User: Which surface of the target does the binder cover?

Model: The target is a UbiC transcription regulator-associated domain-containing protein from Dactylosporangium sucinum. The site spans several strands and their neighboring loops and helices. All structures and outcomes here are computed predictions, not measurements.

User: Here is the target: MARPPITKSIELTSFSDDMRRRGLQPGSHLRTAESLPAGAAVGFALGLSPAQEVVHLERVRTADGVPMCVEHSYLSVPGLLDQPLDGSLYDLLRDRYHIRLVRAEQSIRATVLDQETAALLEVPPFSPALLVERTTYDQRDRPVERAISTYRGDRYAFEIEVVRPSTED

And the starting 82-residue minibinder: MKSLKEALSEKAAELYEKWREASLEDQPDYLAMIAVTIAARDAADEEPVTVLDAVARMLKDGYEIKARRDEGDEGTLSIHRS

The two are predicted to dock like this:
Amino acid sequence: MARPPITKSIELTSFSDDMRRRGLQPGSHLRTAESLPAGAAVGFALGLSPAQEVVHLERVRTADGVPMCVEHSYLSVPGLLDQPLDGSLYDLLRDRYHIRLVRAEQSIRATVLDQETAALLEVPPFSPALLVERTTYDQRDRPVERAISTYRGDRYAFEIEVVRPSTED
Amino acid sequence: MKSLKEALSEKAAELYEKWREASLEDQPDYLAMIAVTIAARDAADEEPVTVLDAVARMLKDGYEIKARRDEGDEGTLSIHRS
């Protein structure tokens, strides 16, 4: 009465976990670092007038050279562009600006990639993707960062073993 | 012995606990994994489920997960379908 196992593999990896497990080098390619007006959406999220300038960072995060997500960060931190931005942003905020990020409000949904983002992620245009939007607050409950991260939708693998139990007869 | 849906539910719960413990920088990764796991569970029967199938389900169903975490380890997730 032995039945062959049916194996369905479900393995979920984060960018960080995957790099650590493989010994791969995490990477971030800073493509844009600029100051610009917040605009309506970022201004609303950060409690700023739309004319208030914010720092905009665009990064492509990679694992061993493979693009994984495109991140847009908008920060209400004057002078940030004068700093080296090649390390942990949050450590920089804590150590240099005395900003400790303690709370986040986040959402995730599926989307389709526009042509530019698809090219950065090296997937076809209109590929499915995961869109994470986040607003992060400091120790005084002030919004500091509005971030929009787009993850390629084909990066995760599922690995789970399912065995048909004999009692299902 | 677990069904695929039960296994995915347990994985989502495991990922939720990791999300609660994660640094703010790592939280988006865990949220993405939670969302894919839940979408895969909702799509699962005895057929194979790929990540792309799960993401396509999220797109089709208008799936959104909202999350809040405060210092002091209390966090909330809510799932919305529009």

Each round mutates the template, the best binder so far. What does Asp29→Met with Ile65→Lys do?

Model: The pair is predicted to be damaging. Neither the starting design nor this variant has a reliable placement on the target, so contacts cannot say why.

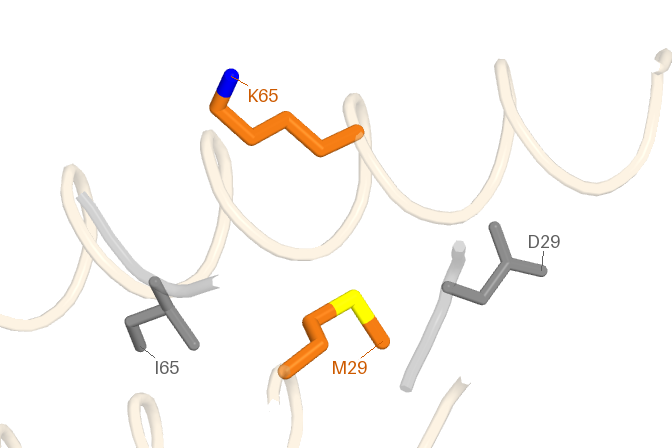
Asp29→Met and Ile65→Lys, old binder overlaid on the new pose, with old side chains gray, new ones orange and target residues, when close enough to draw, blue. Only one of the repeated predictions is pictured each time, with dashes for its possible hydrogen bonds; the text counts only contacts that most of the models share.

User: And Asp29→Ser with Val36→Ile?

Model: These are predicted to be tolerated, without gain. In the binder's second helix, Ser29 meets target Ser14, and Ile36 lies against target Leu12, Leu130, Tyr156 and Phe158. That hydrophobic patch suits isoleucine, but the template stays.

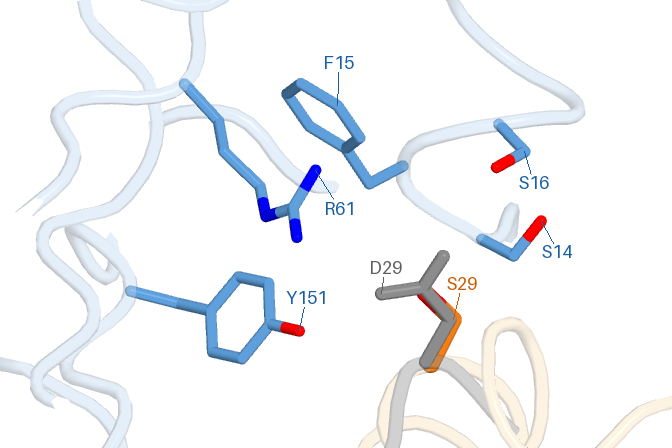
Asp29→Ser with target Ser14, Phe15, Ser16, Arg61 and Tyr151.

User: What about Glu64→Asn and Lys66→Tyr, in the first strand?

Model: They are expected to hurt. Placement remains uncertain, leaving no contacts to interpret.

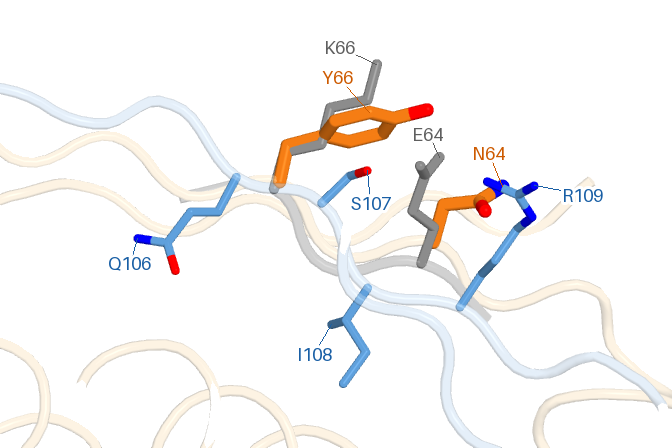
Glu64→Asn and Lys66→Tyr with target Gln106, Ser107, Ile108 and Arg109.

User: Leu31→His with Ile65→Asp?

Model: This variant is less likely to bind, by the model. Hydrophobic side chains in the second helix and first strand turn polar, but without a dependable pose the cause is unclear.

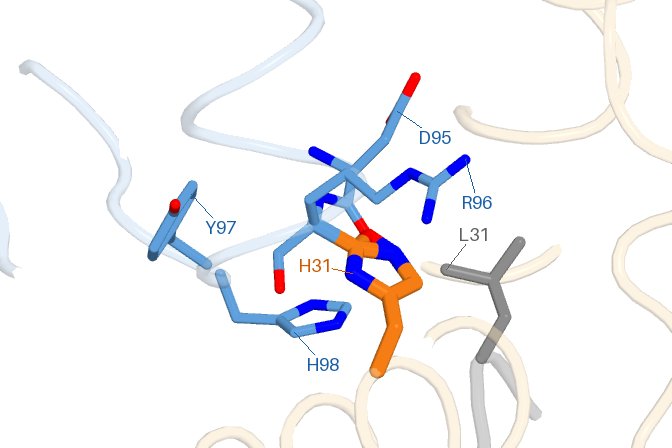
Leu31→His, old binder overlaid on the new pose, with target Asp95, Arg96, Tyr97 and His98.

User: Ile65→Phe with Arg68→Val?

Model: Predicted affinity falls, again with no trustworthy pose. Every replacement of Ile65 so far accompanies a loss, though never as the sole mutation.

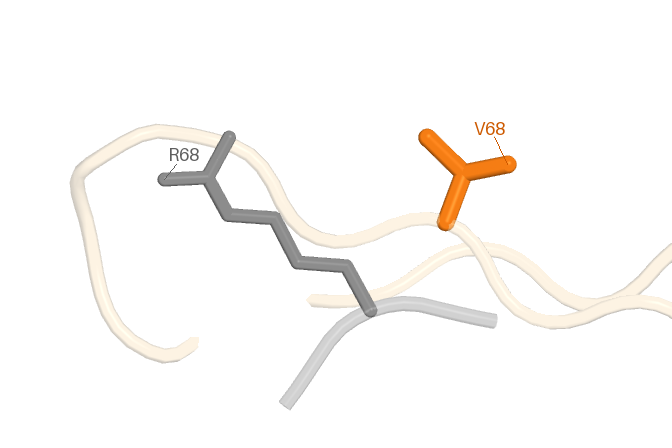
Arg68→Val, old binder overlaid on the new pose, with no target residue nearby.

User: Lys11→Glu with Leu15→His, in the first helix?

Model: Predicted affinity is about unchanged. Glu11 rests on target Leu12, while His15 only brushes Leu12 and Asp17. The starting design remains the template.

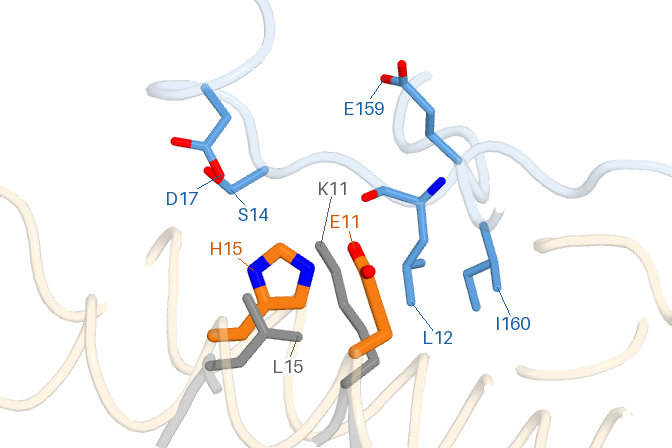
Lys11→Glu and Leu15→His with target Leu12, Ser14, Asp17, Glu159 and Ile160.

User: Leu4→Phe with Val51→Tyr?

Model: The binder is predicted to bind more tightly, and both mutations enter the template. Where there was no reliable pose, Phe4 in the first helix now contacts target Ile10 and Ile160, and Tyr51 in the third covers target Gly153 and Tyr156. The broad rings may help seat the binder.

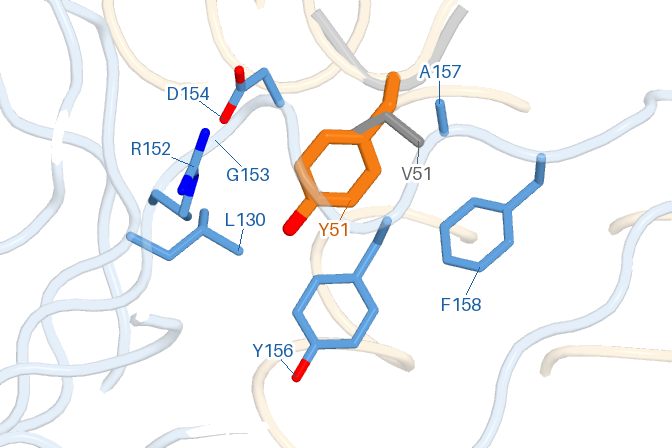
Val51→Tyr with target Leu130, Arg152, Gly153, Asp154, Tyr156 and Phe158.

User: Ala32→Val with Leu52→Glu?

Model: Together they are expected to help, and both carry forward. Ala32, in the second helix, only grazed target Ile108 and Leu130; the larger valine sits against Ile108 and Tyr151, plausibly filling hydrophobic space. Glu52 keeps leucine's contact with target Asp154 but loses Gly153. Meanwhile, binder Met33 gains target Phe158, and binder Phe4 trades its earlier partners for Arg164.

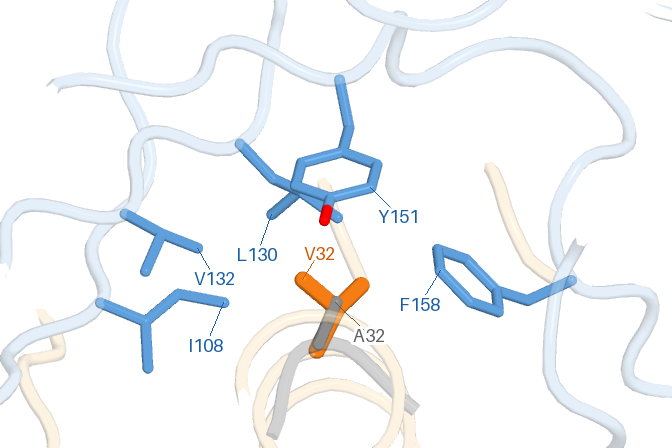
Ala32→Val with target Ile108, Leu130, Val132, Tyr151 and Phe158.

User: Pro28→Asp with Tyr63→Thr?

Model: The pair is predicted to be advantageous and joins the template. Pro28, in the second helix, merely leaned on target Arg134. Aspartate forms a salt bridge with it, hydrogen-bonds to Gln106 and touches Val132, perhaps outweighing the like charge of nearby target Glu71. Position 63 skims target Ile108, Arg109 and Ala110 either way.

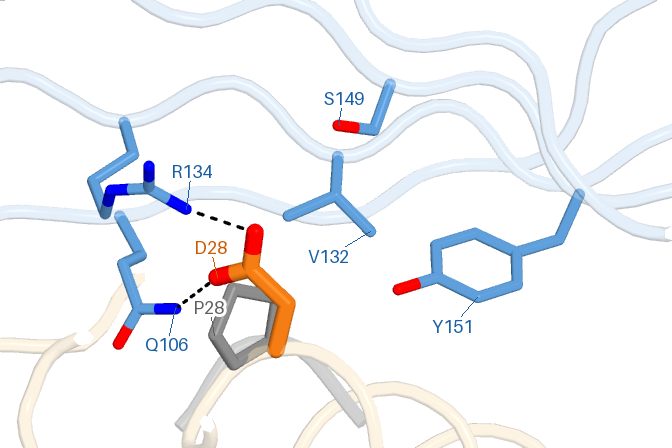
Pro28→Asp with target Gln106, Val132, Arg134, Ser149 and Tyr151.

User: Met1→Glu with Met33→His?

Model: Predicted affinity falls sharply. Met1 hardly reached target Arg164, but Met33 lay across target Leu12, Thr13 and Ser14. Neither replacement holds a steady contact, and the binder shifts. Losing methionine's flexible, nonpolar packing at 33 is a plausible cause.

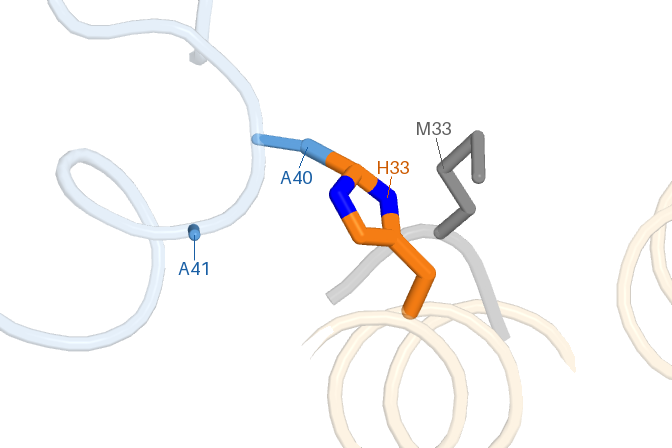
Met33→His, old binder overlaid on the new pose, with target Ala40 and Ala41.

User: Leu8→Ile with Asp28→Leu?

Model: This variant is predicted to bind much more weakly. Leu28 touches target Val132 and Tyr151 but cannot supply aspartate's salt bridge or hydrogen bond. Binder Asp29 also loses its bonds to target Arg61 and Tyr151, suggesting a disrupted polar network. Position 8 exchanges packing on target Ile160 for a glancing contact with Ile10, which may contribute.

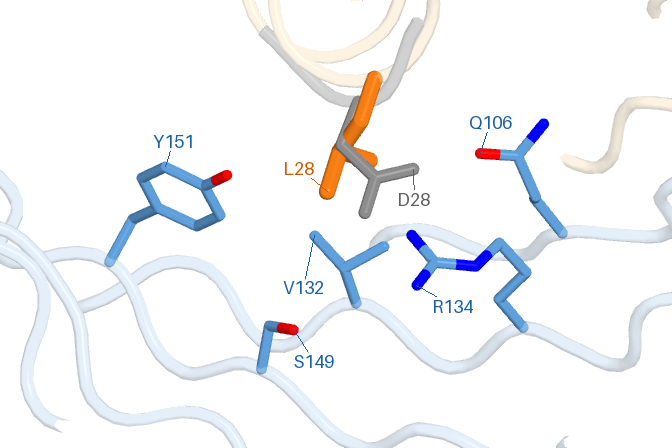
Asp28→Leu with target Gln106, Val132, Arg134, Ser149 and Tyr151.

User: Gln27→Leu with Ala67→Gly?

Model: Predicted affinity rises greatly, making this the template. Leu27, in the second helix, grazes target Ala104 and Gln106 as glutamine did, but no longer Arg134. Gly67 preserves the first strand's backbone hydrogen bond to target Gln106, and binder Tyr51 gains Arg155. These small differences do not explain so large a gain.

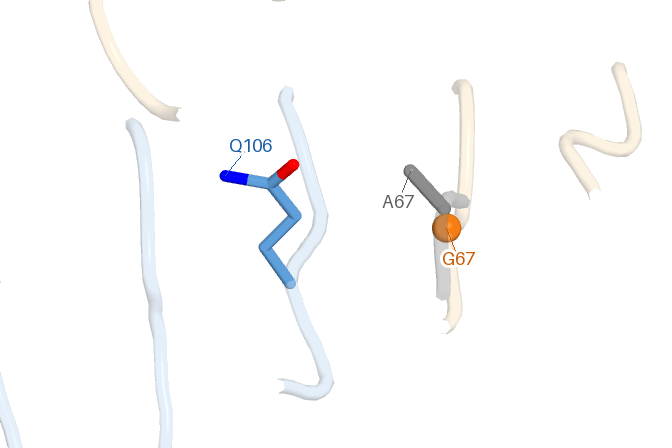
Ala67→Gly with target Gln106.

User: Leu27→Gln with Leu59→Ala?

Model: That combination is expected to hurt. Gln27 makes fuller contact than leucine, with target Gln106 and Arg134. In the third helix, Leu59 covered target Ala110 and Thr111, whereas alanine scarcely reaches Ala110. The lost packing may matter, but the reversal at 27 could too.

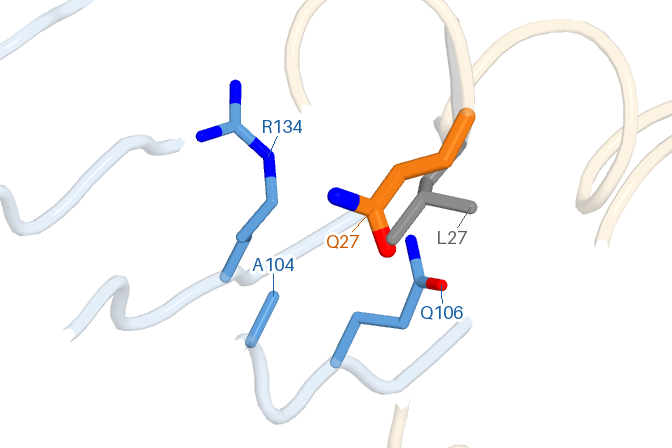
Leu27→Gln with target Ala104, Gln106 and Arg134.

User: Leu8→Arg with Glu64→Ala?

Model: The binder becomes far less likely to bind, by the model, and loses its reliable pose. Leu8 sat against target Val162, and Glu64 against Ser107 and Arg109. Charging a hydrophobic contact or removing an acid beside arginine could each be responsible.

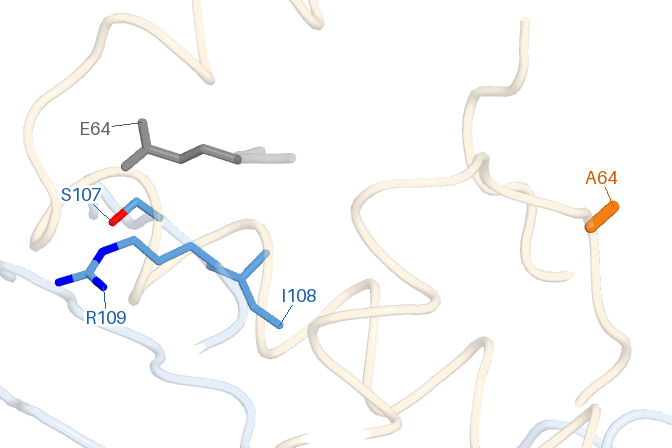
Glu64→Ala, variant overlaid on the earlier pose, with target Ser107, Ile108 and Arg109.

User: Val49→Phe with Arg69→Glu?

Model: They are predicted to be severely damaging, and placement becomes uncertain. Val49, in a loop, lightly touched target Ile10, while Arg69 made a backbone hydrogen bond with target Ala104. Added bulk or reversed charge might interfere, but these contacts do not settle it.

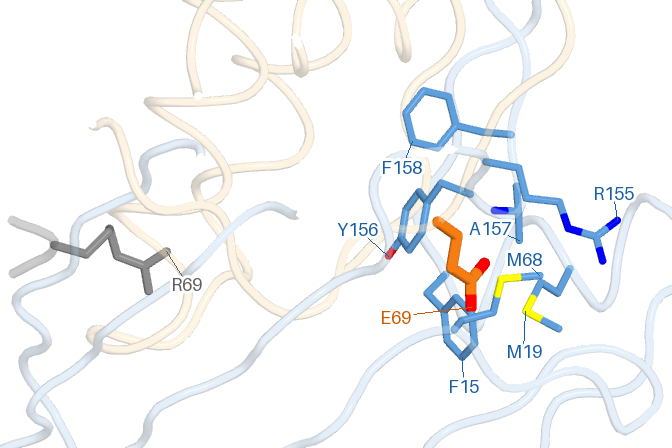
Arg69→Glu, variant overlaid on the earlier pose, with target Phe15, Met19, Met68, Arg155, Tyr156 and Phe158.

User: Which design is best overall?

Model: The template carrying Leu4→Phe, Gln27→Leu, Pro28→Asp, Ala32→Val, Val51→Tyr, Leu52→Glu, Tyr63→Thr and Ala67→Gly. It has a confidently modelled interface and is predicted to bind far more tightly than the start.

Its sequence is: MKSFKEALSEKAAELYEKWREASLEDLDDYLVMIAVTIAARDAADEEPVTYEDAVARMLKDGTEIKGRRDEGDEGTLSIHRS

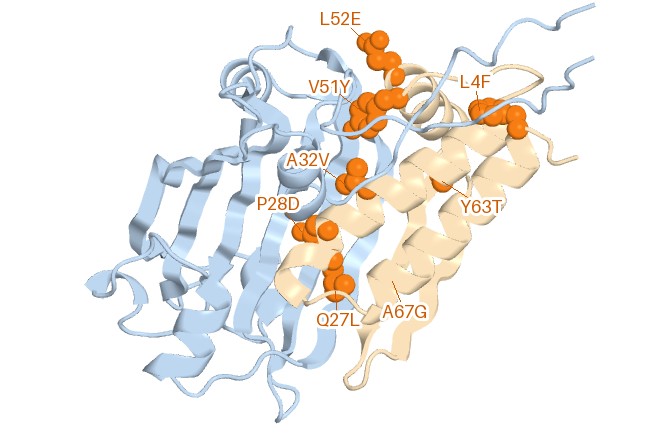
The final complex, target pale blue and binder pale orange, with side chains that differ from the start as orange spheres.

User: What does this target want from a binder?

Model: The predictions favor a paired strand beside helices offering both hydrophobic and acidic side chains. Binder residues 65, 67, 69 and 71 make backbone hydrogen bonds with target Ile108, Gln106, Ala104 and Val102. Binder Asp28 and Asp29 supply acids for target Arg134 and Arg61.

Nonpolar side chains suit binder positions 8, 32, 33 and 59, facing target Val162, Ile108, Leu12 and Ala110 respectively. An aromatic at binder position 51 covers the target's surface from Gly153 to Phe158. Binder Leu27 and Gly67 are favored together, for unclear reasons.

The predictions argue against removing the acid at binder position 28, making 8 or 33 polar, shrinking 59, stripping Glu64 or reversing the charge at 69. Because mutations come in pairs, each single-position preference remains an inference.